Biochemist: The site on this AsnC family transcriptional regulator from Rubrobacteraceae mixes hydrophobic side chains with charged ones. How can a minibinder cover the first kind while accommodating the second?

The target sequence is MVTAIVLVTTESERVQEAAQAIIDIEGVTEAYSVTGPYDLVVMVRIEDFEKLADIVPGKIAQVPGVARTETMVAFRCYSNYDLDRVWSLGFEEE

The starting binder is SQISFLRSAADFLESLAGRDFEEISRSELEFYEQLIDPLEEAVDEIEAEIDEFDEEERREAEELIEEIRFLISFIKERLREALSQ

Computed backbone of the complex, before any changes:
């Protein structure tokens, strides 16, 4: 499992259009409209690195309205909860 | 997991190293070029925490890290040559 964070800048007034097209791409799990210098933060979760080239330059960057992308690959996740067990687990260590 | 990350990275780099870069589009090559330095930094950070692996995974992790670094060096040179044309 490879997790990538794709920062997207869109053309003016095309953020919603681009986001809806991006979320339909296989491997994209969610997209956030954000404050700051980028318009969207896109989460990609896929089987292996090779699929990133298909998804990021091959699909996300080709979405009408997408002007620029910048990609970061996650290699470690820090979390205070386990999504499978997030209810009444008390003070369980990660 | 970090061991899964190392395995996936090594598999990808082995596959990429075996490809004919003249058959890969420039946009795909540029994507790989942008990914290589962050990948090397991730490997360096995993190595800094090598003691967090159990003994069997530690030996595998060390072998994967060595392989990844070798492949990164090889691929960087090929990318430089391919993208300068």

Structural biologist: Every structure and binding effect we discuss is computed, not measured. Initially, the binder's first two helices lie against the target's F49, A53 and F75, with salt bridges to its R76.

Biochemist: The first step makes S27→Y and E28→K in the binder's second helix. S27 grazes target P57, and E28 rests on A53.

Structural biologist: Predicted affinity rises, making this the current lead. Y27 covers target P57 and G58, while K28 keeps A53 and forms a salt bridge with D54. Binder S15 also gains a hydrogen bond to target E50. Added coverage and complementary charge could both contribute.

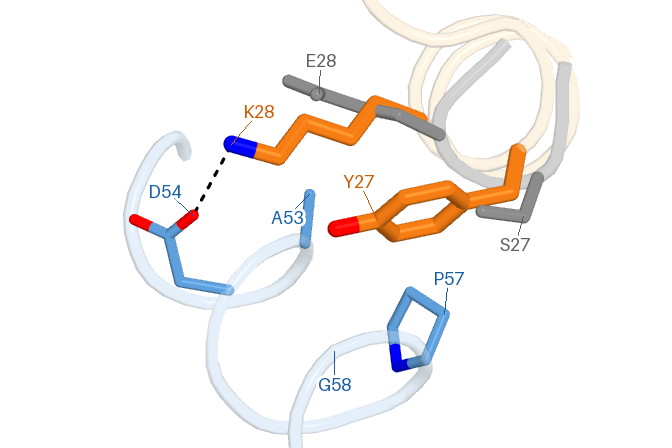
S27→Y and E28→K near target A53, D54, P57 and G58, with old side chains gray, new ones orange and target residues blue. Only one of the repeated predictions is pictured each time, with dashes for its possible hydrogen bonds; the text goes by what most predictions agree on, which may be fewer bonds.

Biochemist: What about F31→L with L35→G? F31 contacts target L52, A53, V56, P57 and T71, while L35 only brushes V73.

Structural biologist: The pair is predicted to be strongly deleterious, with no reliable bound arrangement. Leucine may underfill the ring's space, and glycine may loosen the helix.

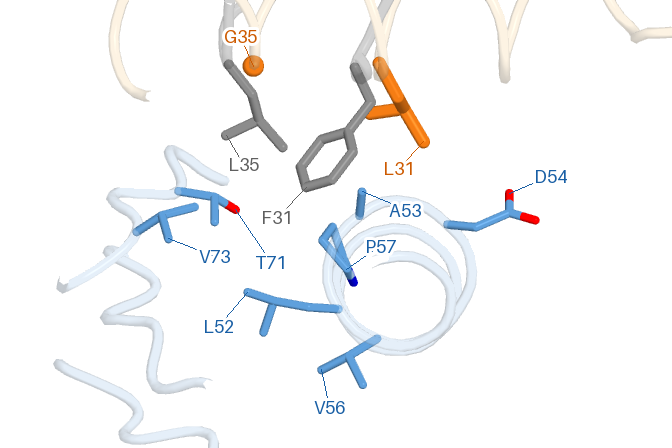
F31→L and L35→G near target L52, A53, V56, P57, T71 and V73.

Biochemist: And Y27→W with F31→Y? Y27 lies on target P57 and G58, and F31 on that same patch around V56.

Structural biologist: This variant is predicted to bind much more weakly, and its placement is uncertain. Tryptophan may be too bulky, or the added hydroxyl poorly suited to a hydrophobic patch.

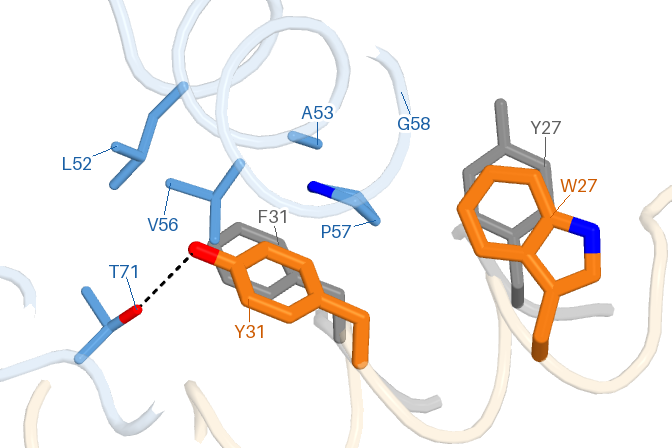
Y27→W and F31→Y near target L52, A53, V56, P57, G58 and T71.

Biochemist: P38→Q replaces a proline in the second helix that makes no consistent target contact.

Structural biologist: It is predicted to be beneficial and joins the current lead. Q38 hydrogen-bonds to the backbone of target T71 and V73. Binder L35 now meets target F49, though S15 loses its bond to E50. Glutamine's amide probably suits the strand's exposed backbone, and removing proline may steady the helix.

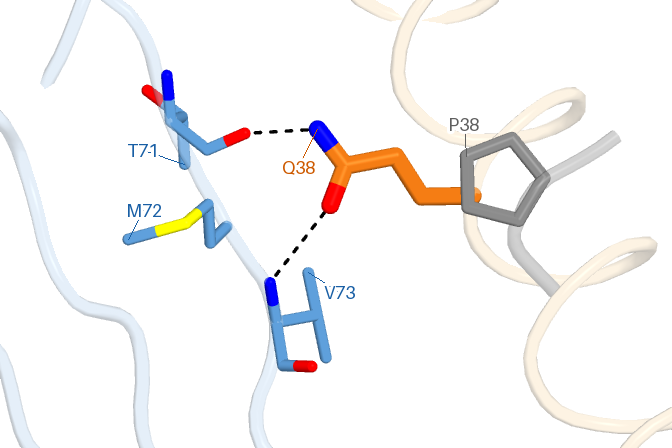
P38→Q beside target T71, M72 and V73.

Biochemist: Next come F12→Y and Q38→L. F12, in the first helix, sits against target F49 and E50, and Q38 makes those backbone bonds.

Structural biologist: Predicted affinity falls. Y12 keeps the same neighbours, while L38 touches T71 and V73 without hydrogen bonding. Losing those bonds is a plausible cause, although the tyrosine may share responsibility.

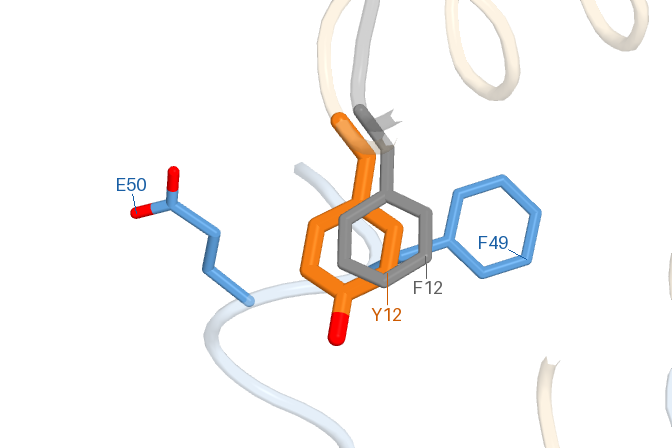
F12→Y beside target F49 and E50.

Biochemist: What does K76→R do? This lysine, in the binder's third helix, has no lasting target contact.

Structural biologist: It is predicted to be neutral and is not kept. Arginine makes no lasting contact either, and binder Q2 losing touch with target R76 has little apparent effect.

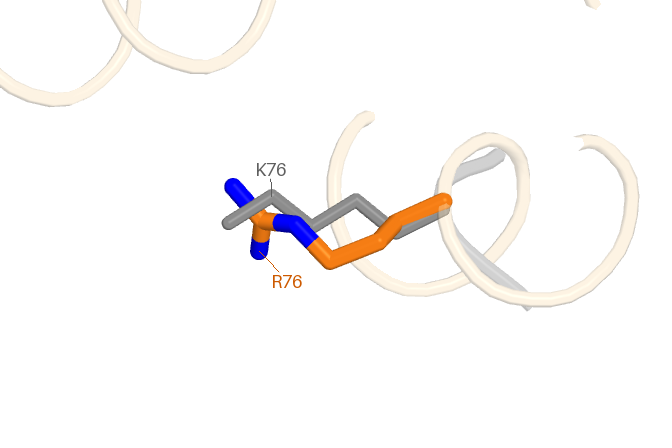
Binder change K76→R, with no target residue close enough to draw.

Biochemist: Then S8→D, where the serine in the first helix touches target F49?

Structural biologist: Predicted affinity hardly moves, so serine stays. D8 keeps F49 and hydrogen-bonds to the backbone of target M1. The cost of taking water away from a carboxylate may cancel that gain.

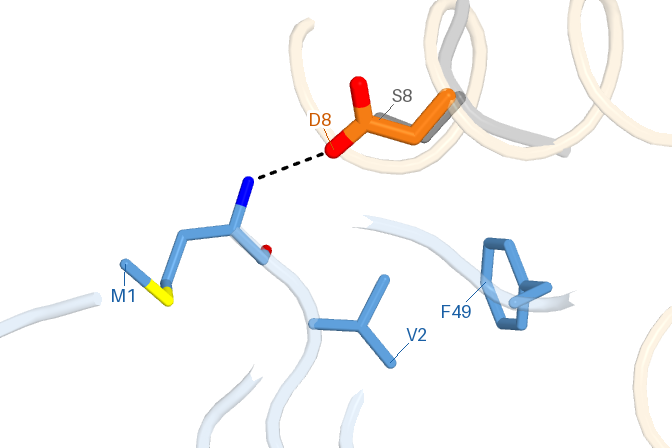
S8→D near target M1, V2 and F49.

Biochemist: And S8→W, replacing that same serine against F49?

Structural biologist: That is a far poorer predicted binder. W8 reaches target V2 as well as F49, but binder F5 loses its contact with F49. The large ring seems to crowd its neighbour out.

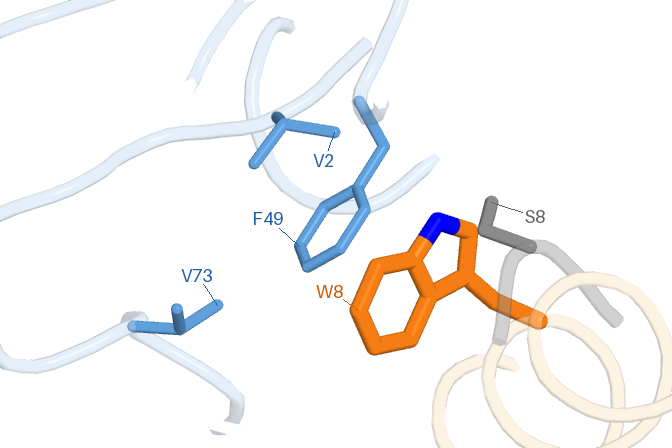
S8→W near target V2, F49 and V73.

Biochemist: Consider K28→F with L35→D. K28 touches target A53 and pairs with D54, and L35 leans on F49.

Structural biologist: Predicted affinity falls sharply, and no convincing complex emerges. Phenylalanine cannot make the salt bridge, and aspartate would bring charge to a hydrophobic surface. Either could be responsible.

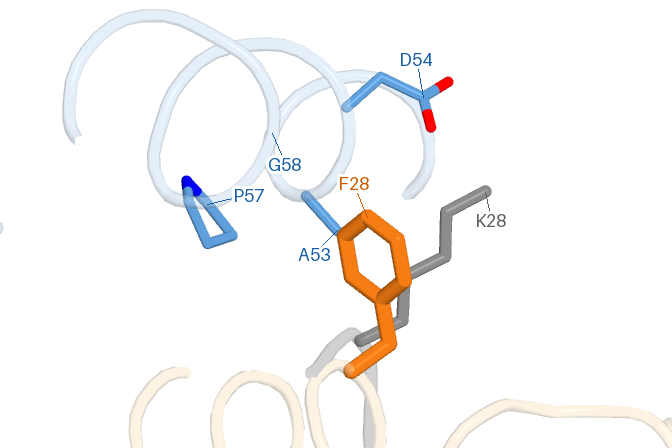
K28→F, laid onto the earlier design's pose, near target A53, D54, P57 and G58.

Biochemist: How about Q2→E with L39→I? Q2 touches target R76, and L39 touches F49.

Structural biologist: Together they are predicted to be harmless, but neither is adopted. E2 adds a salt bridge to R76, and I39 preserves the F49 contact. An exposed ion pair may be worth little in water.

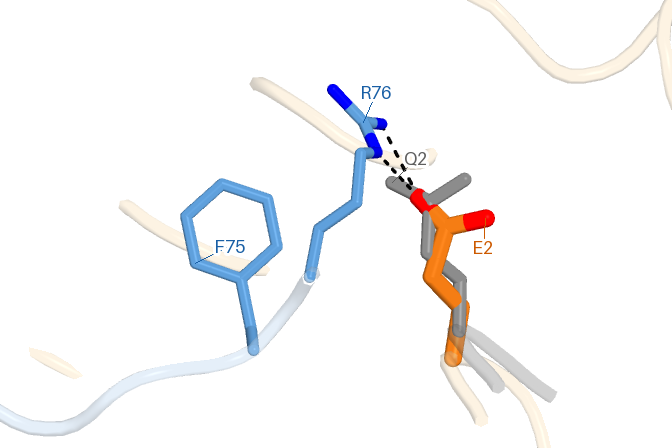
Q2→E near target F75 and R76.

Biochemist: The next step pairs F5→Q with L35→A. F5 spans target F49, V73 and F75, and L35 also meets F49.

Structural biologist: This is predicted to be very harmful, leaving the binder without a dependable position. Both changes remove hydrophobic surface around F49, which probably explains it, though their shares are unknown.

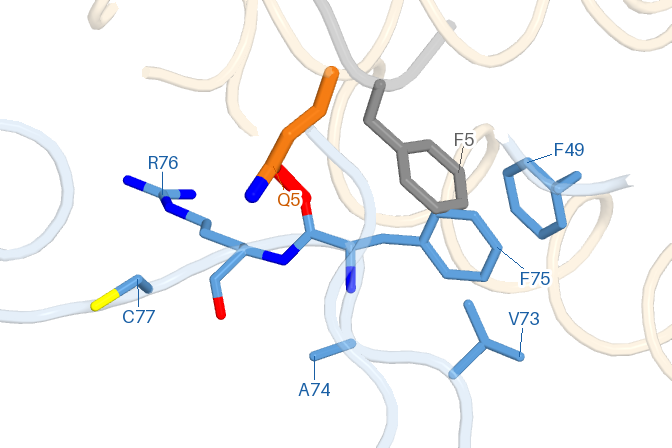
F5→Q near target F49, V73, A74, F75 and R76.

Biochemist: What if L39→A alone shortens the leucine lying against target F49?

Structural biologist: The design is predicted to bind more weakly. A39 no longer holds a target contact. Binder A9 picks up F49, while K28 slips off A53. Since isoleucine is tolerated, position 39 seems to need enough hydrophobic bulk to reach F49.

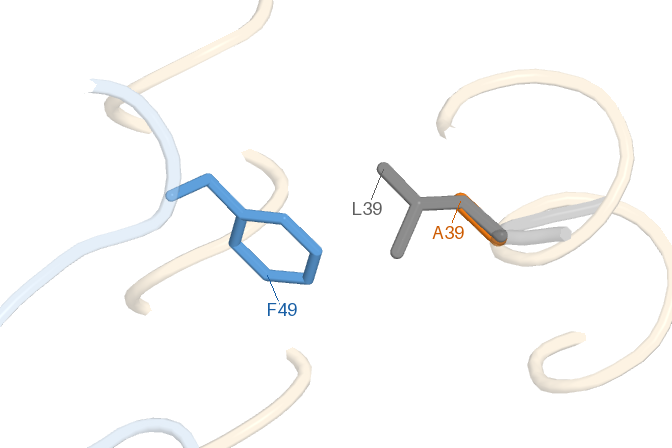
L39→A beside target F49.

Biochemist: Now S25→P and E45→M. S25 is in a loop without stable target contact, and E45 lies on target F75.

Structural biologist: This is a better predicted binder and becomes the current lead. M45 still lies on F75, and P25 stays clear of the target. Methionine probably suits the aromatic ring better than a carboxylate does, but proline could also help by stiffening the loop.

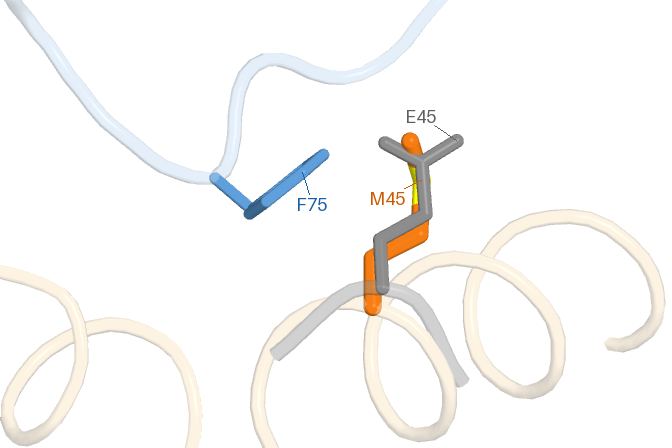
E45→M beside target F75.

Biochemist: Binder E52 forms a salt bridge with target R76. What follows from E52→Q?

Structural biologist: Predicted affinity is essentially unchanged, and glutamate is retained. Q52 has no persistent target contact, so this bridge appears dispensable, perhaps because binder E49 also pairs with R76.

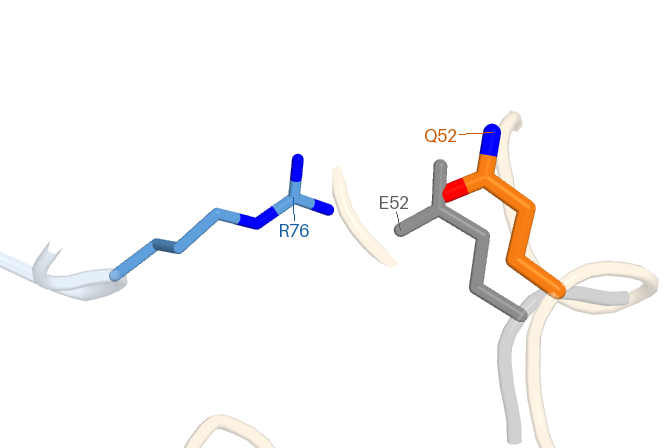
E52→Q beside target R76.

Biochemist: What about F12→S with E49→I? F12 contacts target F49 and E50, and binder E49 makes that other bridge to R76.

Structural biologist: The result is a much poorer predicted binder. S12 touches target F49 and bonds to its backbone, while I49 touches R76 without charge pairing. Binder S8 loses F49, and new contacts from S15, K28 and F31 evidently do not compensate. The missing ring, the missing bridge or both may account for it.

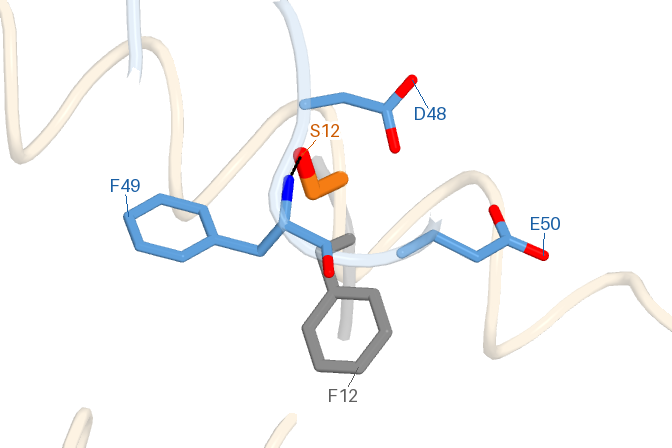
F12→S near target D48, F49 and E50.

Biochemist: And S8→L, again replacing the serine that touches target F49?

Structural biologist: It is predicted to bind more tightly, and leucine is kept. L8 contacts both M1 and F49 of the target. It probably adds hydrophobic coverage without aspartate's charge or tryptophan's crowding.

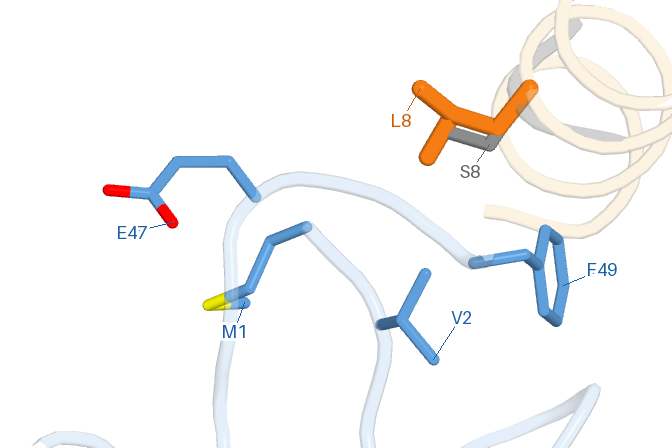
S8→L near target M1, V2, E47 and F49.

Biochemist: Which design comes out best overall?

Structural biologist: The one carrying S8→L, S25→P, S27→Y, E28→K, P38→Q and E45→M. It is predicted to bind far more tightly than the start, with a confidently modelled interface.

Its sequence is SQISFLRLAADFLESLAGRDFEEIPRYKLEFYEQLIDQLEEAVDMIEAEIDEFDEEERREAEELIEEIRFLISFIKERLREALSQ

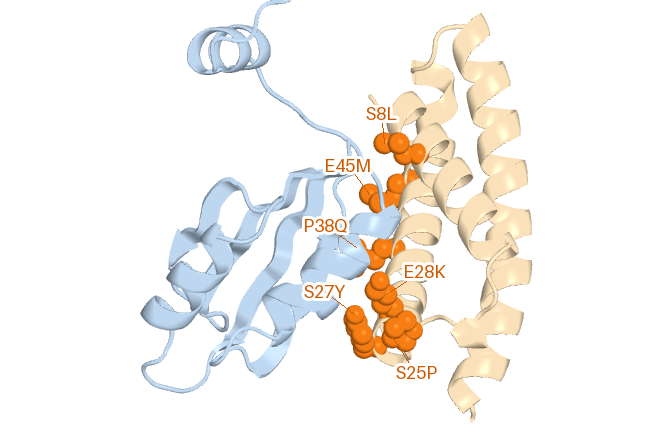
The whole final complex, with the target pale blue, the binder pale orange and side chains that differ from the start as orange spheres.

Biochemist: So what does this target want from a binder?

Structural biologist: The predictions favor hydrophobic coverage of target F49 by binder F5, L8, F12, L35 and L39, with F31 on the patch around V56 and F5, M45 and I46 on F75. Positions 8 and 39 do well with medium-sized aliphatic side chains. The evidence for F5, F12, F31 and L35 is less direct, since they only change in pairs.

Around that core, the predictions favor glutamine at 38 for the target's strand backbone, and tyrosine at 27 together with lysine at 28 for P57, G58 and D54. Near target R76, adding a bridge from position 2 or removing the one from 52 makes little predicted difference, while binder E49 is safer kept. Avoid tryptophan at 8, alanine at 39, and combinations that shrink the core's side chains or make them more polar.